The target was phosphoribosylglycinamide formyltransferase from Bacillota.

Target sequence: MAKKRIVVFASGRGSNAEALYKATKDGAINGEFVGAVCDKPDAPFVLTAKSWNIPVIVADRGSFATQADFEAYITERIAPLRADLICLAGFMRILSGRFIKPYENRIINIHPALLPSFKGLHGQKQAFDAGVKIAGCTVHFVVPDMDAGPIIVQDTVPVLEEDTADTLAARILTKEHPAYIKAVSLFCDDKLEVAGNKVRIKA

Starting nanobody, numbered sequentially along the chain: QLQLVESGGGLVQAGGSLRLSCTASGSAYLMGWFRQGPGKEREFVASINVRKGRTYYVDSVKGRFTISRDNAKNTLYLQMNSLKSEDTAVYYCAADKNPYSLVVDHWGKGTRVTVSS

Predicted complex (target, then binder):
Amino acid sequence: MAKKRIVVFASGRGSNAEALYKATKDGAINGEFVGAVCDKPDAPFVLTAKSWNIPVIVADRGSFATQADFEAYITERIAPLRADLICLAGFMRILSGRFIKPYENRIINIHPALLPSFKGLHGQKQAFDAGVKIAGCTVHFVVPDMDAGPIIVQDTVPVLEEDTADTLAARILTKEHPAYIKAVSLFCDDKLEVAGNKVRIKA
Amino acid sequence: QLQLVESGGGLVQAGGSLRLSCTASGSAYLMGWFRQGPGKEREFVASINVRKGRTYYVDSVKGRFTISRDNAKNTLYLQMNSLKSEDTAVYYCAADKNPYSLVVDHWGKGTRVTVSS
Repeated sequence: MAKKRIVVFASGRGSNAEALYKATKDGAINGEFVGAVCDKPDAPFVLTAKSWNIPVIVADRGSFATQADFEAYITERIAPLRADLICLAGFMRILSGRFIKPYENRIINIHPALLPSFKGLHGQKQAFDAGVKIAGCTVHFVVPDMDAGPIIVQDTVPVLEEDTADTLAARILTKEHPAYIKAVSLFCDDKLEVAGNKVRIKA
Repeated sequence: QLQLVESGGGLVQAGGSLRLSCTASGSAYLMGWFRQGPGKEREFVASINVRKGRTYYVDSVKGRFTISRDNAKNTLYLQMNSLKSEDTAVYYCAADKNPYSLVVDHWGKGTRVTVSS
């Protein structure tokens, strides 16, 4: 059985990308990284991804006149990689419907909140400021509406009385890596079926 | 081809300080430090954009480690303060000459840091 071909996108440190990479090497994910995309030329992810001996595409948004030009540059350079799956791992740019459509049901993201609550930036801080007692993370397929795609995996953490936004974010992160690995493993094993806005996990 | 030579490792007591150096044979766009502890995978520690000076740190070292560069000497530094036993590792210097190149970049041979209790 041929391994699924994965391209990973990140803007900063890429800790979720590192966790996924390790999982492909230790066999927890039946897939292989065939490329990486970073929108920040000086992000540490650039050094990390290049150390994996895979193509690394750097696309600084500020170097392009339009979002369309930015996305076209990425599309042109990842097309030869023939990705089965794109994993967004701390990628801070919103992708347009034009980018997403050829990759329908083949782009996965992790969001550090229990979607559909707390969409957008700083989901952990939004949850903390809202006073929730249970927080968590969500791994979902990407659709043009931000943070609105079909949910694959969710995991929860308690919010503790002594928490700050930062301590809560750190606790959520402990669930992010395992949740993302689980979702990508299911994808690579062909266990995910998308039906409307829901995902069924096959037996 | 860019050559990187690390130095400054050694044995230090917890709470102590060390300064690592990495001399580069030429210019780079992005430089950084990685480390590999006993039985662990190599992990990112800190990076610096050579021209603009923008820095990044892994959370576990923020406030304790400072990355800097002497452009005249083509030398990268890592000032490590308030050292902990979990900082024990081989520290590697890494450099990227051109972020838009697909070519894998340059690594030093490493310098060992041991933090004793």

All structures and binding effects described here were predicted by computation, and none was measured experimentally.

## Step 1: Position 100

The first swap put leucine in place of the binder's Tyr100, which rested against target Val58. The variant was expected to be a much weaker binder, and the starting design was kept. No reliable bound arrangement emerged. Leucine may have fitted this site less well than the flat tyrosine ring, but there were no new contacts to check that against.

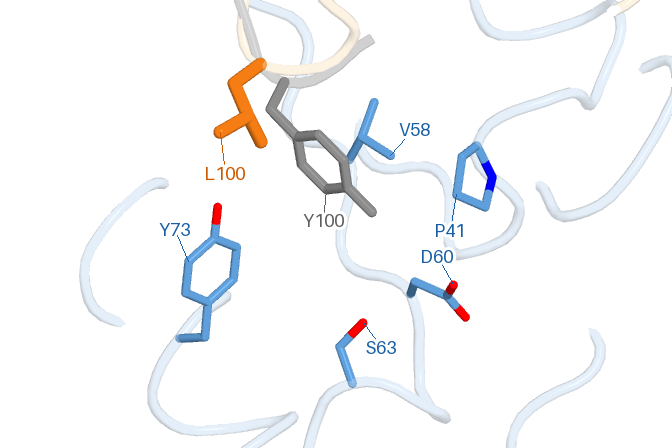
Leucine (orange) in place of binder Tyr100 (gray), with target residues including Pro41, Val58 and Asp60 in blue. Throughout, dashed lines are the polar contacts of just the one model drawn; the text counts only contacts that most of the models share.

## Step 2: Position 103

Glycine went in place of binder Val103, which only grazed target Lys50. Predicted binding was essentially unchanged, so the swap was not adopted. Glycine grazed the same lysine, while binder Leu102 lost contact with target Pro55 and binder Val104 with target Asn53. Neither those contacts nor the valine side chain seemed to matter much.

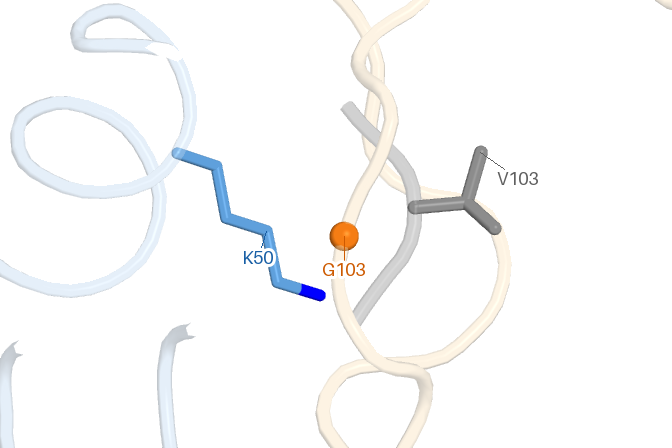
Glycine in place of binder Val103, beside target Lys50.

## Step 3: Positions 56 and 103

This step put phenylalanine in place of binder Tyr56, which lay against target Pro44, and again glycine in place of Val103, near target Lys50. The pair was expected to neither help nor hurt, leaving the start as the best design so far. Phe56 kept the proline contact, suggesting that the ring sufficed without its hydroxyl.

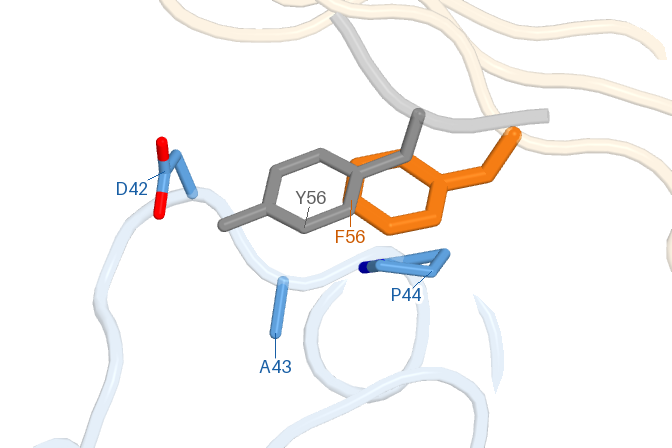
Phenylalanine in place of binder Tyr56, with target Asp42, Ala43 and Pro44.

## Step 4: Positions 96 and 104

The binder received leucine in place of Asp96, which formed a salt bridge with target Lys50, and isoleucine in place of Val104, which touched target Lys50 and Asn53. It was expected to bind about as well as before, and neither swap was kept.

Leu96 still touched the lysine, but the salt bridge disappeared, as did binder Asn98's backbone hydrogen bond to it. Ile104 reached target Leu47, Lys50 and Ser51, and binder Glu43 paired with target Lys22. The gains may have offset the losses.

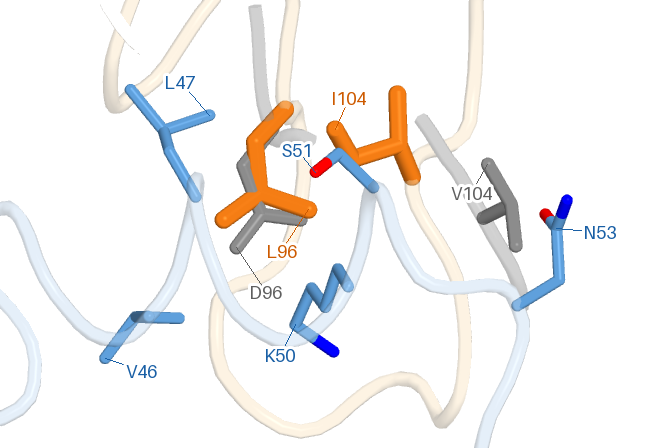
Isoleucine in place of binder Val104 and leucine in place of Asp96, with target Leu47, Lys50 and Ser51.

## Step 5: Positions 32 and 100

Leucine went in place of binder Gly32, which brushed target Leu47, and phenylalanine in place of Tyr100, the partner of target Val58. Together they were expected to hurt binding severely and were dropped. The binder could not be placed with confidence. Crowding at position 32 or loss of the tyrosine hydroxyl could have been responsible.

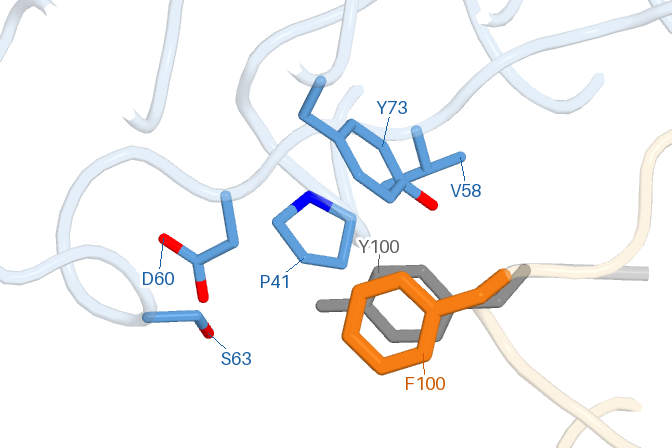
Phenylalanine in place of binder Tyr100, with target Pro41, Val58 and Asp60.

## Step 6: Positions 30 and 100

The swaps were histidine in place of binder Leu30, which touched target Asp42 and Leu47, and asparagine in place of Tyr100, against target Val58. The result was expected to be a weaker binder, so the start stood.

His30 hydrogen-bonded to the backbone of target Pro41 and touched target Val46 and Leu47, while Asn100 only skimmed target Lys50 and Val58. Binder Tyr29 lost contact with target Asp42, and binder Phe44 with target Pro44. Reduced aromatic packing may have outweighed the new contacts, though neither swap could be blamed alone.

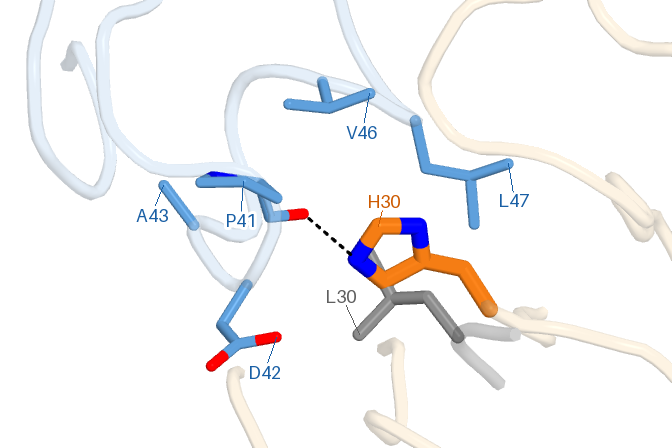
Histidine in place of binder Leu30, with target Pro41, Asp42, Val46 and Leu47.

## Step 7: Positions 30, 56 and 103

Valine in place of binder Leu30 accompanied phenylalanine in place of Tyr56 and glycine in place of Val103. The old residues touched, respectively, target Asp42 and Leu47, target Pro44 and, faintly, target Lys50. This variant was expected to be a stronger binder and became the best design so far.

Val30 only brushed target Leu47, Phe56 stayed on the proline, and binder Lys52 gained a salt bridge with target Asp42. Since the other two swaps had been neutral in step 3, Val30 made the difference in this combination. Its shorter side chain perhaps let neighboring residues settle more favorably.

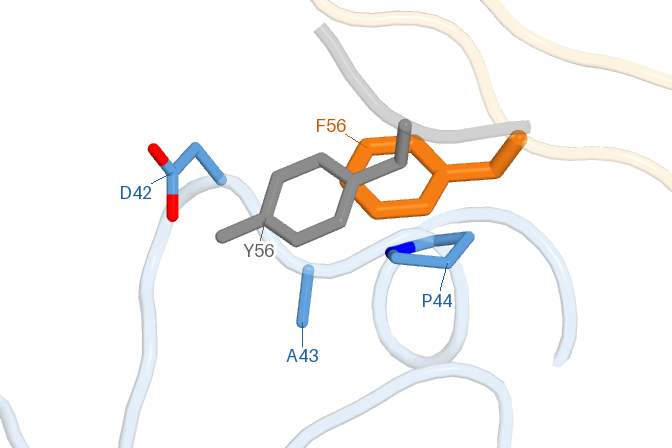
Phenylalanine in place of binder Tyr56, near target Asp42, Ala43 and Pro44.

## Step 8: Positions 56 and 100

Glutamate went in place of binder Phe56, which sat on target Pro44, and arginine in place of Tyr100, which sat on target Val58. A far weaker binder was expected, and both swaps were discarded. No dependable complex was modelled. Exchanging two rings for charged groups beside nonpolar target residues probably cost packing, although the separate effects were unknown.

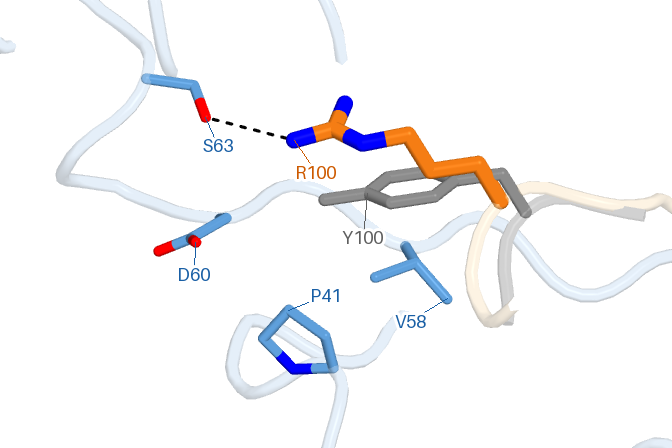
Arginine in place of binder Tyr100, with target Pro41, Val58 and Asp60.

## Step 9: Positions 32, 99 and 104

The binder took phenylalanine in place of Gly32, methionine in place of Pro99 and aspartate in place of Val104. Gly32 had grazed target Leu47, Pro99 had touched target Pro41 and made a backbone hydrogen bond to target Lys50, and Val104 had met target Lys50 and Ser51.

The combination was expected to hurt greatly and was not kept. Its binding position was uncertain. As in step 5, bulk at position 32 was a suspect, but losing proline's rigidity or adding a charge could also have mattered.

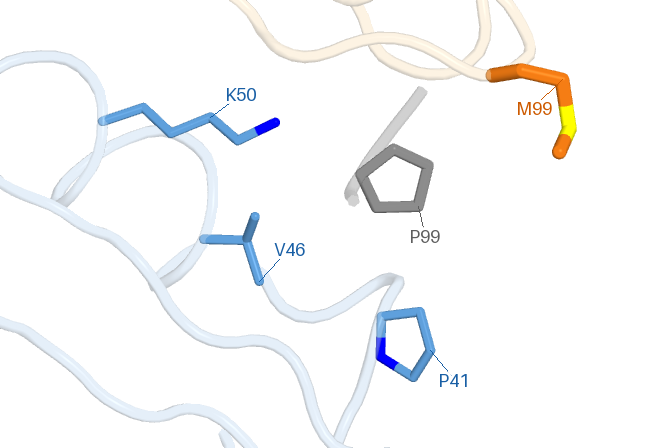
Methionine in place of binder Pro99, with the variant overlaid on the earlier design's pose beside target Pro41, Val46 and Lys50.

## Step 10: Positions 51 and 56

Lysine went in place of binder Arg51, which had no consistent target contact, and tyrosine in place of Phe56, on target Pro44. Little change in binding was expected, and the step 7 design remained the best so far. Lys51 found no steady partner, Tyr56 kept the proline contact, and binder Arg54 gained a salt bridge with target Asp42. Either ring again appeared adequate at position 56.

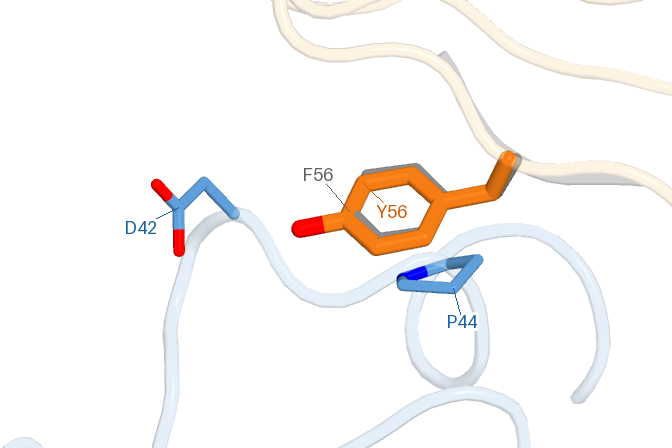
Tyrosine in place of binder Phe56, with target Asp42 and Pro44.

## Step 11: Positions 49, 98 and 100

This step put proline in place of binder Asn49, tyrosine in place of Asn98 and phenylalanine in place of Tyr100. Asn49 had lightly touched target Asp42, Asn98 had made a backbone hydrogen bond to target Lys50, and Tyr100 had leaned on target Val58.

The variant was expected to be a much weaker binder and was set aside. It gave no trustworthy bound structure. Proline may have distorted the backbone, though Phe100 was also suspect, having featured in step 5. No swap was isolated.

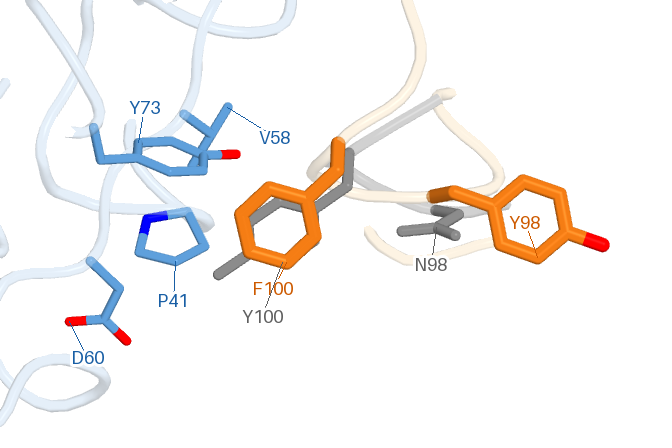
Phenylalanine in place of binder Tyr100 and tyrosine in place of Asn98, with target Pro41, Val58, Asp60 and Tyr73.

## Step 12: Positions 100 and 101

Lysine went in place of binder Tyr100, against target Val58, and methionine in place of Ser101, which made a backbone hydrogen bond to target Lys50. The pair was expected to help, and both were carried forward.

Lys100 had no stable target contact, while Met101 preserved the backbone bond. Binder Val30 now packed against target Asp42 and Leu47, and binder Asn49 hydrogen-bonded to that aspartate, which lost its salt bridge with binder Lys52. A small shift of the interface may have helped, but contacts at the swapped positions did not explain the gain. Tyr100 was evidently not indispensable here.

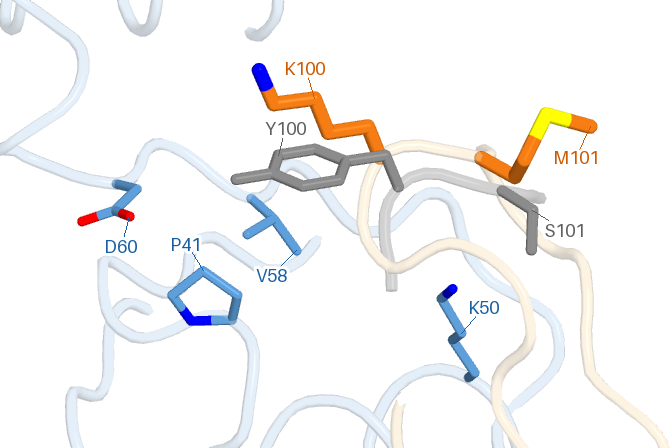
Lysine in place of binder Tyr100 and methionine in place of Ser101, with target Pro41, Lys50, Val58 and Asp60.

## Step 13: Positions 100 and 102

Tyrosine went in place of binder Lys100, which lacked a steady partner, and glycine in place of Leu102, which scarcely reached target Val56. The expected result was a stronger binder, making this the best design so far. Tyr100 lay against target Pro41 and Val58, and Gly102 made no lasting contact. Restored ring packing was a plausible reason, though glycine may also have eased the loop's shape.

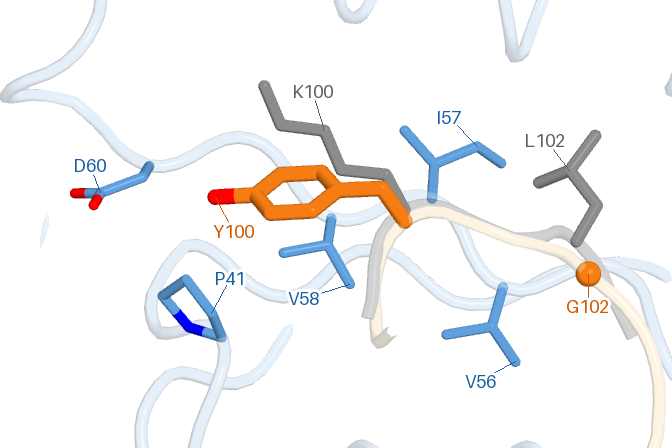
Tyrosine in place of binder Lys100 and glycine in place of Leu102, with target Pro41, Val56 and Val58.

## Step 14: Position 104

A single swap put glutamine in place of binder Val104, by then only skimming target Lys50 and Asn53. It was expected to help and was retained. Gln104 merely grazed the lysine, and binder Val30 lost its packing against target Leu47, so the contacts did not account for the gain. A polar side chain may have better suited this lightly engaged position.

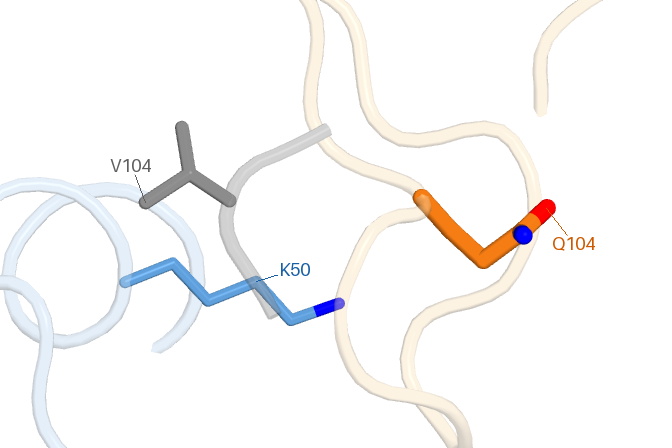
Glutamine in place of binder Val104 near target Lys50, with the old binder overlaid on the new pose.

## Step 15: Positions 94 and 105

Phenylalanine went in place of binder Ala94, which touched target Leu47, and glycine in place of Asp105, which touched target Lys50. These swaps were expected to hurt, and neither was kept.

Phe94 still met the leucine, but binder Asp96 lost contact with it, and Gly105 had no steady partner. Binder Gln104 gained a hydrogen bond to target Asn53. Crowding around the leucine or removal of an acidic group beside the lysine may have outweighed that bond.

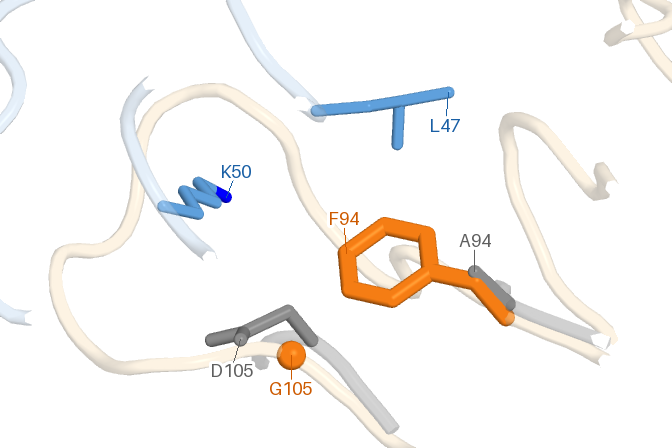
Phenylalanine in place of binder Ala94 and glycine in place of Asp105, with target Leu47 and Lys50.

## The resulting design

The overall best design came from step 14. It was expected to be a much stronger binder than the start, and its interface was modelled with confidence. It differed from the start by Val30, Phe56, Met101, Gly102, Gly103 and Gln104.

Final sequence: QLQLVESGGGLVQAGGSLRLSCTASGSAYVMGWFRQGPGKEREFVASINVRKGRTFYVDSVKGRFTISRDNAKNTLYLQMNSLKSEDTAVYYCAADKNPYMGGQDHWGKGTRVTVSS

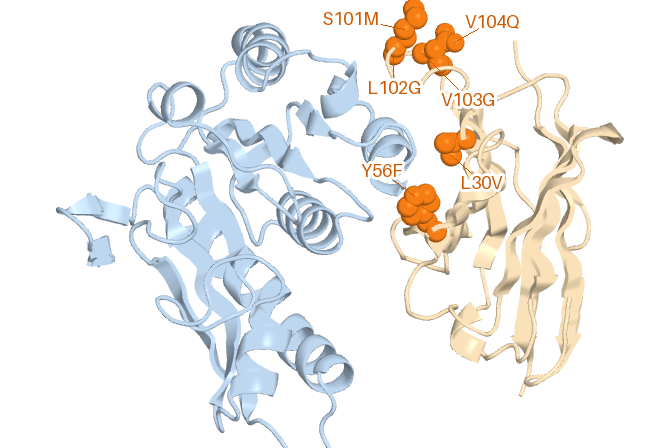
The final complex, with the target pale blue, the binder pale orange and side chains that differ from the start as orange spheres.

## What the predictions favored

The favored design laid aromatic rings over the target's nonpolar residues: binder Tyr29 and Tyr100 on target Pro41, Tyr100 also on target Val58, binder Phe44 and Phe56 on target Pro44, and binder Phe34 on target Leu47. Tyrosine served about equally well at position 56. It was also the best-supported choice at 100, although lysine was tolerated alongside Met101.

Polar contacts centered on target Asp42, hydrogen-bonded by binder Asn49, and target Lys50. That lysine met the binder's acidic Asp96 and Asp105 and made backbone hydrogen bonds with binder positions 98 and 101. The Asp96 salt bridge appeared replaceable when other contacts grew.

Elsewhere on the binder, the predictions favored compact valine at 30 and polar glutamine at 104, and accepted glycine at 102 and 103. They argued most directly against leucine at 100. On the less certain evidence of combined swaps, they also discouraged bulk at 32 or 94, proline at 49, glutamate at 56, tyrosine at 98, and loss of Pro99 or Asp105.